Scientist: The target is the phosphocarrier protein HPr from Eubacteriales: MTTRKVIAADIESRYEAPGAELVRIACQFQSRIMLKSGDMHINAKSIMGMMAFRPSKGMEIEITAEGDDEEEAVIGIEAFLKNDQVR

The starting antibody Fv, with its heavy (HC) and light (LC) chains each numbered sequentially, is: VH: QVQLVQSGAEVKKPGASVKVSCKASGYDFTDYYMHWVRQAPGQGLEWMGYIHAKYDLTKYNEKFKGKATMTSDTSASTAYMELSSLRSDDTAVYYCARPDYPNYLLIAYWGQGTTVTVSS VL: DIVMTQSPSTLSASVGDRVTITCKASQSINSFLAWYQQKPGKAPKLLISDASKLQSGVPSRFSGSGSGTEFTLTISSLQPDDFATYFCQQSHRTPPTFGQGTKLEIK

The two are predicted to dock like this:
């Protein structure tokens, strides 16, 4: 099980629907992926959960992944949320 | 501008080893996976594995476990792939390649390729 | 592993033709499908990502469509520069896998 905390960057300026894109990325991984912020816990692969979660700039997010590709999952989700290095 | 420049062609005998280098420029080497892909003469493309230097994370296609060893030198922004116990069916062009975030499996930038010829 | 099957293996066409190359995945890959062009002695070049997203600098005569298990690459009006080998690649699951290629030859 791999856990990492990240502060979300301004992902809204880069993506029209950042939550939907994050779900799409999470679905690449076989691992179970949970996102936590405050009292909210959601499955990163659930579009309904992600709509309620609404990742946005400045939000502290705890990423937890468990499975054969758990390290890759955490790396990928973190990179998306810190999205100042893409391109 | 993203550039991946590979070492030159190699001619080897069966049983030898070869180490191919891939020097990256135009981006932060530690922020991205480096993939290796091979193409045997007249054949399709075959993924060999990847390395992520920042997390010291390496994954191999099961087919190449024990054959290929991937390493990196972050101070030189260079990835390496070593092939051991070469056989004639290891003759191929070997590419390093970088993905384009957010999809780490989407291979967007390719090196020029390194031809390895194994002949008795 | 997800098997990618392209058809046809070889395609003969004339300049100005509309050509279609298909790619079938052995299981759903959603829209995680890329198309590459490769000319002899050169590295592959990414043309299309995410089934339909045209890469910068790629001519608009190239288009992609599909989702799930069936995908197509279309060249609307074939140009001399388009004679090459084309590969699909699924970017959904490790290991990423490629179709066997389609060689597009001048008729």
């Amino acid at each position: 099980m791999t856990t990492r905390k990240v502060i979300a960057a301004d992902i809204e300026s880069r993506y029209e629907a950042p939550g939907a894109e994050l779900v799409r990325i999470a679905c690449q991984f076989q691992s179970r992926i949970m996102l936590k912020s405050g009292d909210m816990h959601i499955n990163a692969k659930s579009i309904m959960g992600m709509m309620a979660f609404r990742p946005s700039k400045g939000m502290e997010i705890e990423i937890t992944a468990e499975g054969d590709d758990e390290e890759e999952a955490v790396i990928g989700i973190e990179a998306f949320l810190k999205n100042d290095q893409v391109r | 501008q993203v550039q991946l420049v590979q070492s030159g062609a190699e001619v080897k005998k069966p049983g030898a080893s070869v180490k191919v280098s891939c020097k990256a420029s135009g981006y932060d080497f530690t922020d991205y996976y480096m993939h290796w892909v091979r193409q045997a003469p007249g054949q399709g493309l075959e993924w060999m594995g990847y390395i992520h230097a920042k997390y010291d994370l390496t994954k191999y296609n099961e087919k190449f476990k024990g054959k290929a060893t991937m390493t990196s030198d972050t101070s030189a922004s260079t990835a390496y792939m070593e092939l051991s116990s070469l056989r004639s069916d290891d003759t191929a062009v070997y590419y390093c390649a970088r993905p384009d975030y957010p999809n780490y499996l989407l291979i967007a930038y390719w090196g020029q390729g390194t031809t390895v010829t194994v002949s008795s | 592993d997800i098997v990618m099957t392209q058809s046809p293996s070889t395609l003969s066409a004339s300049v100005g033709d509309r050509v279609t190359i298909t790619c079938k995945a052995s299981q759903s890959i959603n829209s995680f499908l890329a198309w590459y062009q490769q000319k002899p002695g050169k590295a592959p070049k990414l043309l299309i990502s995410d089934a339909s997203k045209l890469q910068s600098g790629v001519p608009s005569r190239f288009s992609g469509s599909g989702s799930g298990t069936e995908f197509t690459l279309t060249i609307s009006s074939l140009q001399p520069d388009d004679f090459a080998t084309y590969f699909c690649q699924q970017s959904h699951r490790t290991p990423p896998t490629f179709g066997q290629g389609t060689k597009l030859e001048i008729k």

Colleague: All the structures and effects we discuss are computed predictions, with no experimental test behind them.

Scientist: What does the first step, HC P102->R in CDR-H3, do?

Colleague: It is expected to hurt. The proline rests against I25 in a target helix. Arginine trades that contact for a backbone hydrogen bond to target Q28, and the binder shifts, losing contacts with target R4, A79 and R24. A compact, rigid residue probably suits this nonpolar spot better. The starting design remains the template.

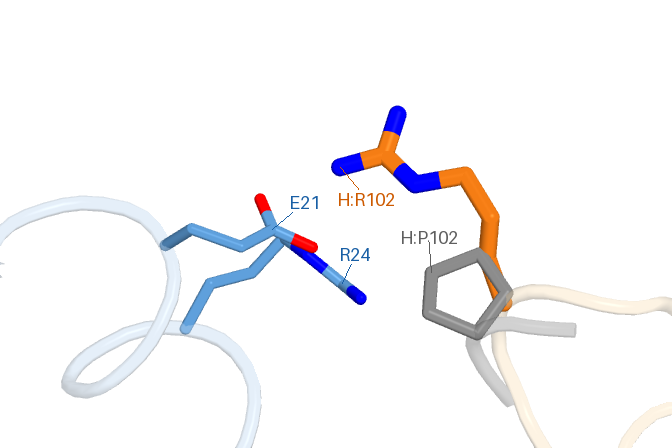
HC P102->R near target E21 and R24, with the old binder laid onto the new pose, the old side chain gray, the new one orange and target residues blue. Here and below, any dashes link polar atoms that lie close in one sampled model; only those that persist from model to model count as bonds in the text.

Scientist: And HC Y104->R, in the same loop?

Colleague: Predicted affinity falls sharply. Tyrosine lies against target F29 and E72. Arginine reaches both and adds a salt bridge to target D69, but the pose moves, and contacts such as HC Y101 with target A79 go. The new charge pair apparently cannot make up for the aromatic ring.

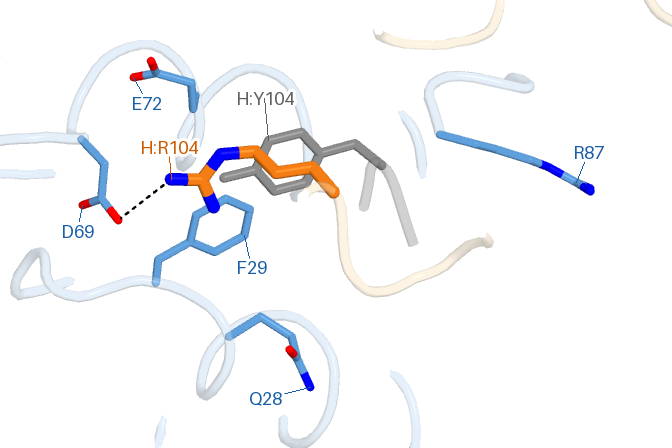
HC Y104->R with target Q28, F29, D69, E72 and R87.

Scientist: What about HC Y33->H in CDR-H1?

Colleague: That is expected to reduce affinity greatly. Tyrosine only grazes target E72 and I75, and histidine grazes I75 alone. Elsewhere, LC D50 stops packing against target R24. These modest changes don't explain so large an effect.

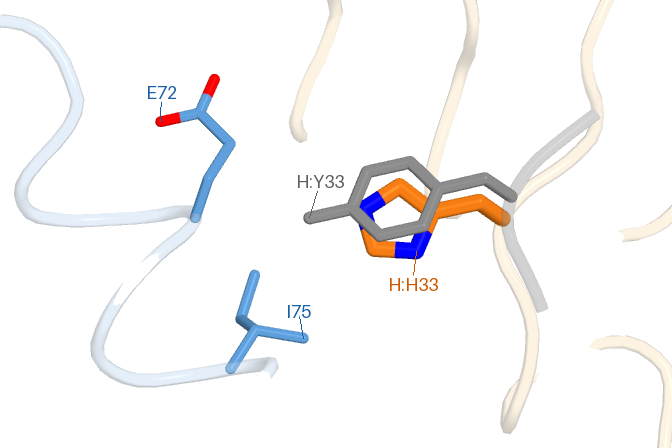
HC Y33->H beside target E72 and I75.

Scientist: How does LC D50->I in CDR-L2 fare?

Colleague: Predicted affinity falls. Aspartate sits against target R24 and forms a salt bridge with it, whereas isoleucine has no charge to offer and makes no lasting contact. LC F32 loses its hold on that arginine too, which suggests the acid helps keep it in place.

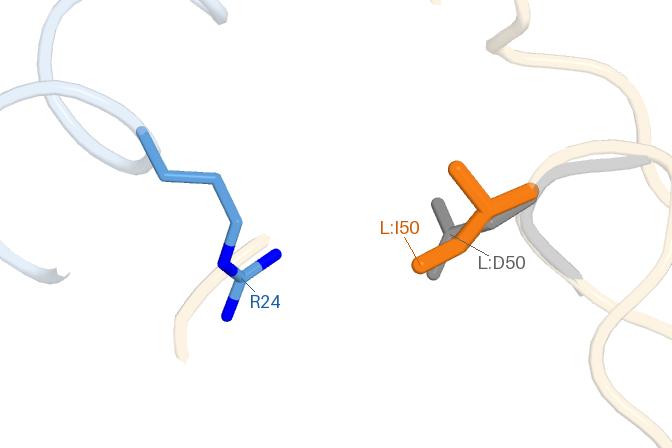
LC D50->I near target R24, with the old binder laid onto the new pose.

Scientist: The next step is HC Y55->R, in CDR-H2.

Colleague: This edit is expected to hurt. Tyrosine hydrogen-bonds to target R4 and E78 while leaning on I75. Arginine keeps the I75 contact and forms a salt bridge with E78, but it also brings a positive charge close to target R4. That repulsion may outweigh the gain.

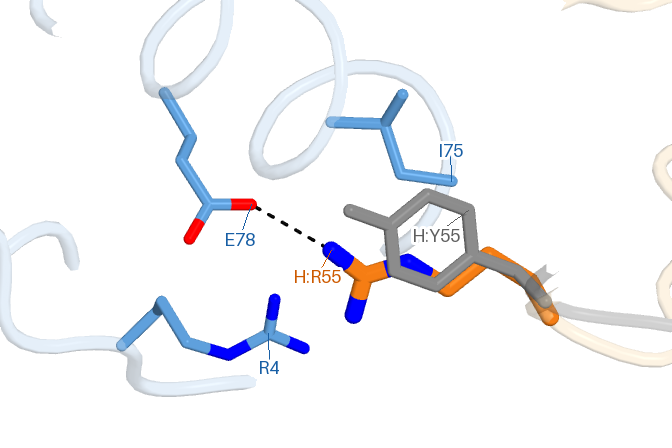
HC Y55->R among target R4, I75 and E78.

Scientist: What happens with LC S31->L in CDR-L1?

Colleague: It is expected to reduce affinity. Serine just brushes target R24, and leucine finds no steady partner. LC D50 also loses its packing with R24, and LC R93 its hydrogen bond to the target C27 backbone. A small polar residue seems better suited beside this charged patch.

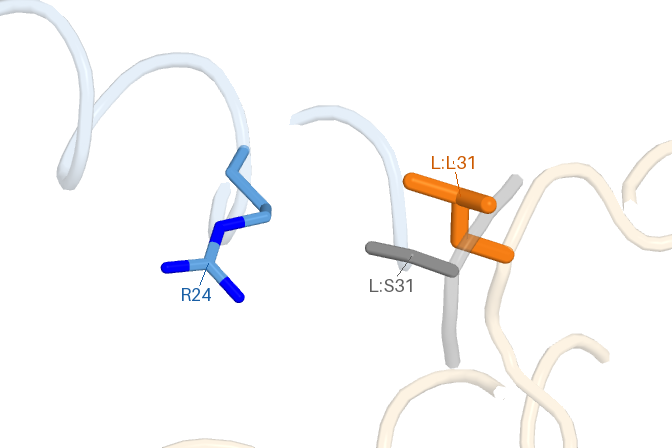
LC S31->L beside target R24.

Scientist: And its neighbour, LC F32->Q?

Colleague: Here predicted affinity falls. The phenyl ring covers target R24 and Q28, while glutamine holds neither. The binder shifts, picking up contacts with target V86 and R87 but giving up others with R4, A79 and I25. The flat ring likely helps seat the light chain on this helix.

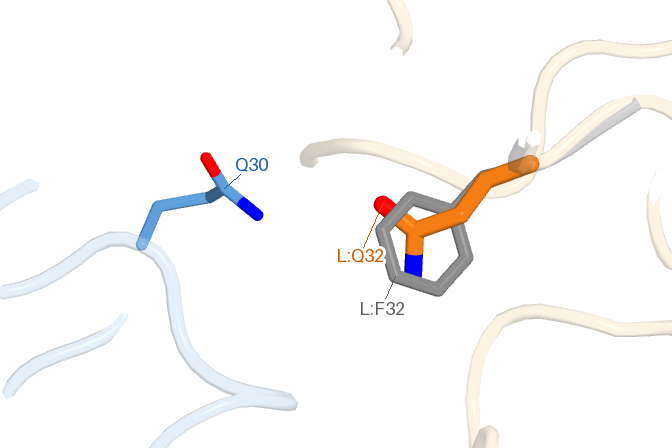
LC F32->Q near target Q30, with the old binder laid onto the new pose.

Scientist: What comes of HC Y50->A in CDR-H2?

Colleague: A large fall in predicted affinity. Tyrosine hydrogen-bonds to target E72, and alanine is too short to reach it and has no hydroxyl. HC L57 also loses E72, and light-chain contacts with target R24 and C27 slip, so the tyrosine may support more than its own bond.

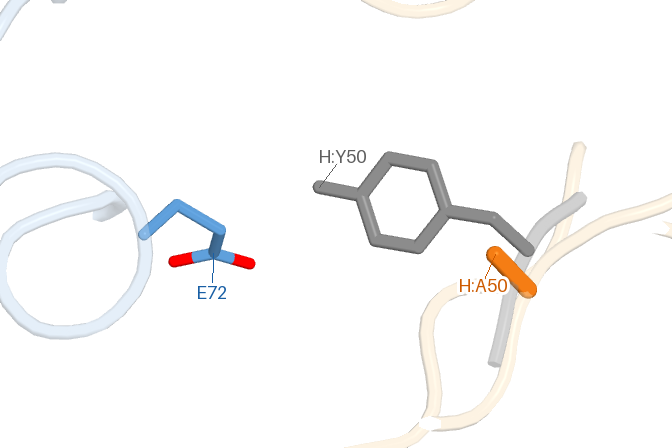
HC Y50->A beside target E72.

Scientist: How about LC Q55->E in CDR-L2?

Colleague: Predicted affinity rises. Glutamine has no stable target contact, and glutamate only skims target R87. Around it, though, HC D100 gains a salt bridge to R87, and HC D31 and HC Y101 engage target Q85, while HC Y55 loses its hydrogen bond to target R4. The added negative charge plausibly draws in the target's arginine-tipped tail. This variant becomes the template.

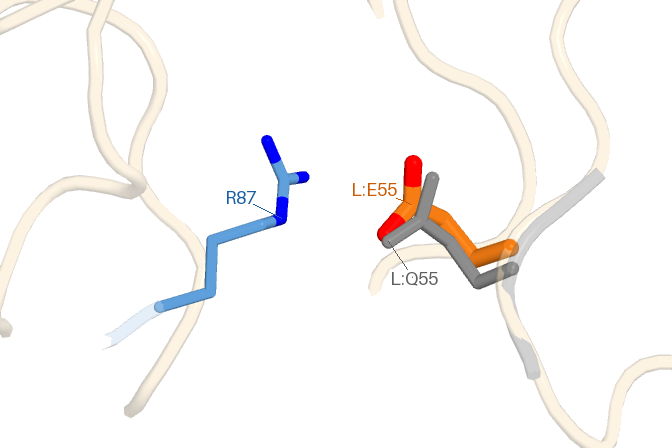
LC Q55->E beside target R87.

Scientist: On that template, what does HC Y33->D do?

Colleague: It is expected to hurt badly. Tyrosine now packs against target E72, whereas aspartate makes no steady contact. Some packing appears elsewhere, at target R4 and I75, but HC Y101 loses a hydrogen bond to the target A79 backbone. As with histidine, losing the large ring may be the cost, perhaps worsened by an acid near target E72.

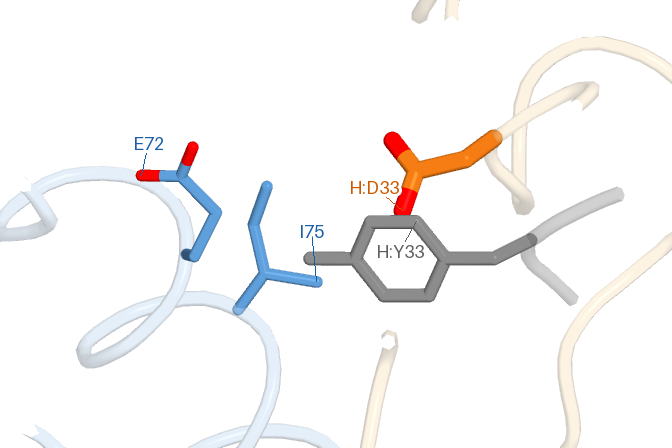
HC Y33->D with target E72 and I75.

Scientist: And HC L57->T in CDR-H2?

Colleague: Predicted affinity falls steeply. Leucine lies across target E71 and E72, while the shorter threonine only brushes E71 and I75. Polar contacts to target A79, Q85 and R87 disappear as well. Glutamates have nonpolar stems, and leucine probably has the reach to cover them.

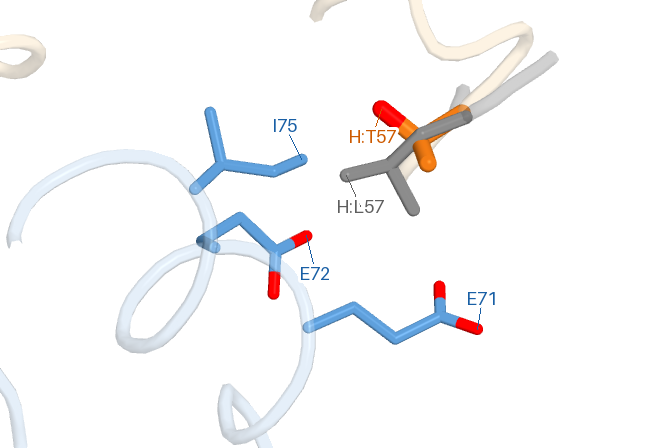
HC L57->T near target E71, E72 and I75.

Scientist: What is the effect of HC Y101->F in CDR-H3?

Colleague: It is expected to enhance affinity. Tyrosine contacts target R14, A79 and Q85 and hydrogen-bonds to the backbone of A79 and F80. Phenylalanine gives up those bonds and nestles against target A79, F80, Q85 and R87, although some light-chain contacts with target R24 and C27 go. Perhaps the ring settles better without a hydroxyl to satisfy. The edit joins LC E55 in the template.

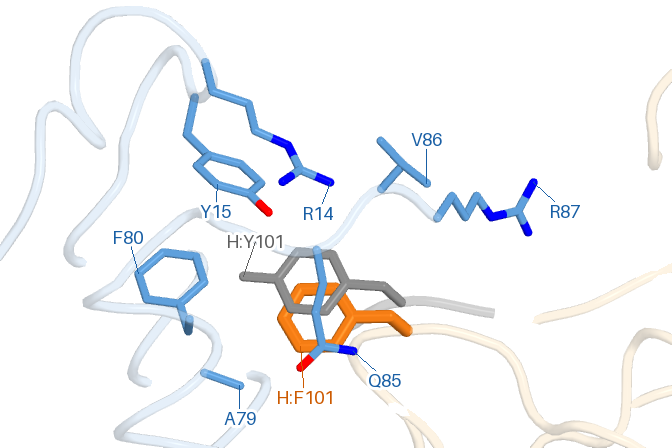
HC Y101->F among target R14, A79, F80, Q85 and R87.

Scientist: How does HC Y33->L turn out?

Colleague: It is expected to reduce affinity severely. The template's tyrosine rests on target E72, but the leucine variant cannot be placed reliably on the target, so there are no new contacts to interpret. Hydrophobicity alone seems insufficient here.

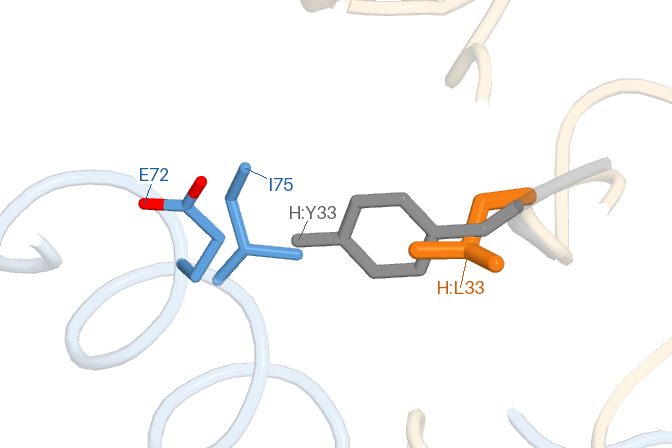
HC Y33->L with target E72 and I75.

Scientist: And HC Y104->V?

Colleague: Predicted affinity falls a long way. The edit removes the ring that spans target F29 and E72, and the resulting pose is too uncertain to describe. Taken with the arginine variant, this suggests a need for a broad aromatic side chain.

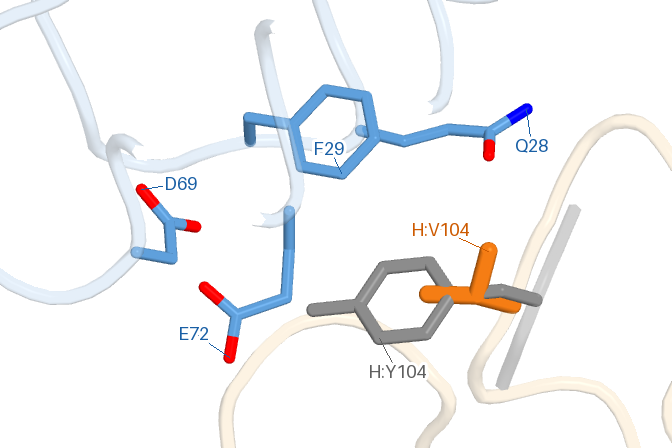
HC Y104->V with target Q28, F29, D69 and E72.

Scientist: What about LC H92->Y in CDR-L3?

Colleague: That step is expected to help. Histidine makes only glancing contact with target C27 and Q28, while tyrosine packs against Q28. HC N103 switches from packing with Q28 to hydrogen-bonding it, LC S31 gains a hydrogen bond to target R24, and HC F101 exchanges target F80 for R14. The larger ring may fill out the space around Q28. The template takes on this edit.

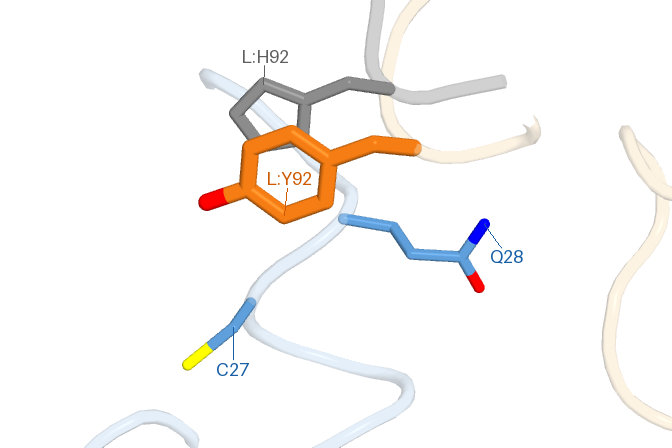
LC H92->Y beside target C27 and Q28.

Scientist: What does HC F101->P do there?

Colleague: It is expected to hurt a great deal. Phenylalanine touches target R14, A79, Q85 and R87, and proline keeps only Q85. HC R98 and HC D100 lose their bonds to target R87, and HC D31 its packing with Q85. Proline lacks the reach and may also bend the loop unfavorably.

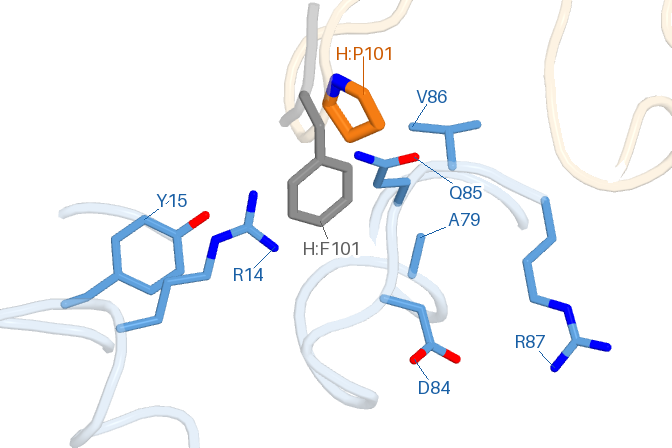
HC F101->P among target R14, A79, Q85 and R87.

Scientist: And HC F101->L?

Colleague: Predicted affinity falls, though less than with proline. Of the ring's partners, leucine retains just target A79. LC D50 gains packing with target R24, but HC D31 stops packing against target Q85, and HC R98 loses its bond to the target R87 backbone. A phenyl ring seems better able to span the helix and the tail.

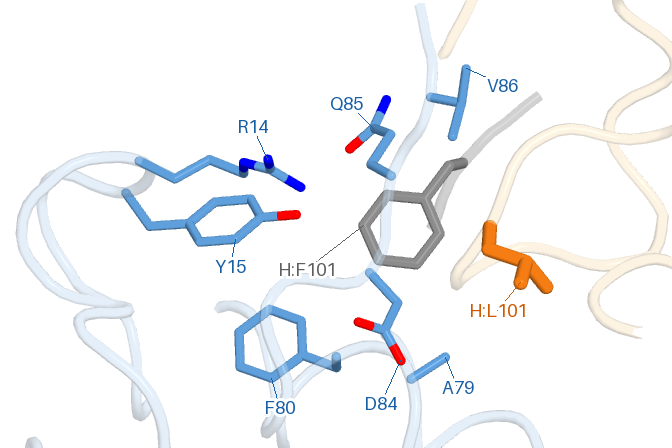
HC F101->L among target R14, A79, F80 and Q85.

Scientist: Which design comes out best overall?

Colleague: The template carrying LC Q55->E, HC Y101->F and LC H92->Y. Its predicted affinity is far above that of the start, and its interface is modelled with confidence. Its sequence is: VH: QVQLVQSGAEVKKPGASVKVSCKASGYDFTDYYMHWVRQAPGQGLEWMGYIHAKYDLTKYNEKFKGKATMTSDTSASTAYMELSSLRSDDTAVYYCARPDFPNYLLIAYWGQGTTVTVSS VL: DIVMTQSPSTLSASVGDRVTITCKASQSINSFLAWYQQKPGKAPKLLISDASKLESGVPSRFSGSGSGTEFTLTISSLQPDDFATYFCQQSYRTPPTFGQGTKLEIK

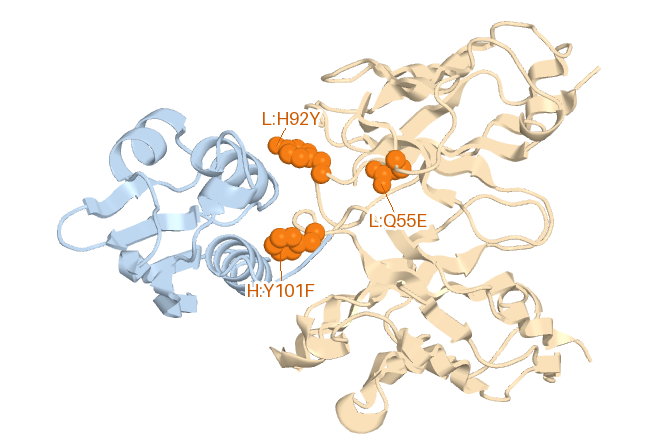
The whole final complex, with the target pale blue, the binder pale orange and the side chains that differ from the start as orange spheres.

Scientist: So what does this target want from a binder?

Colleague: Around target E72, the predictions favor tyrosines at HC 33, 50 and 104, with leucine at HC 57 and a salt bridge from HC K59. Nearby, neutral HC Y55 suits the space between the opposite charges of target R4 and E78.

Along the helix bearing target R24, I25 and Q28, they favor an acid at LC 50 and a small polar residue at LC 31 for the arginine, proline at HC 102 for the isoleucine, and aromatic LC F32 and LC Y92 around the glutamine. At the target's tail, they favor phenylalanine at HC 101, with the acids LC E55 and HC D100 pairing with target R87.

They argue against replacing the interface's large rings with smaller, aliphatic or charged side chains, shortening HC L57, putting aliphatic residues in place of target R24's polar partners, or bringing positive charge close to target R4.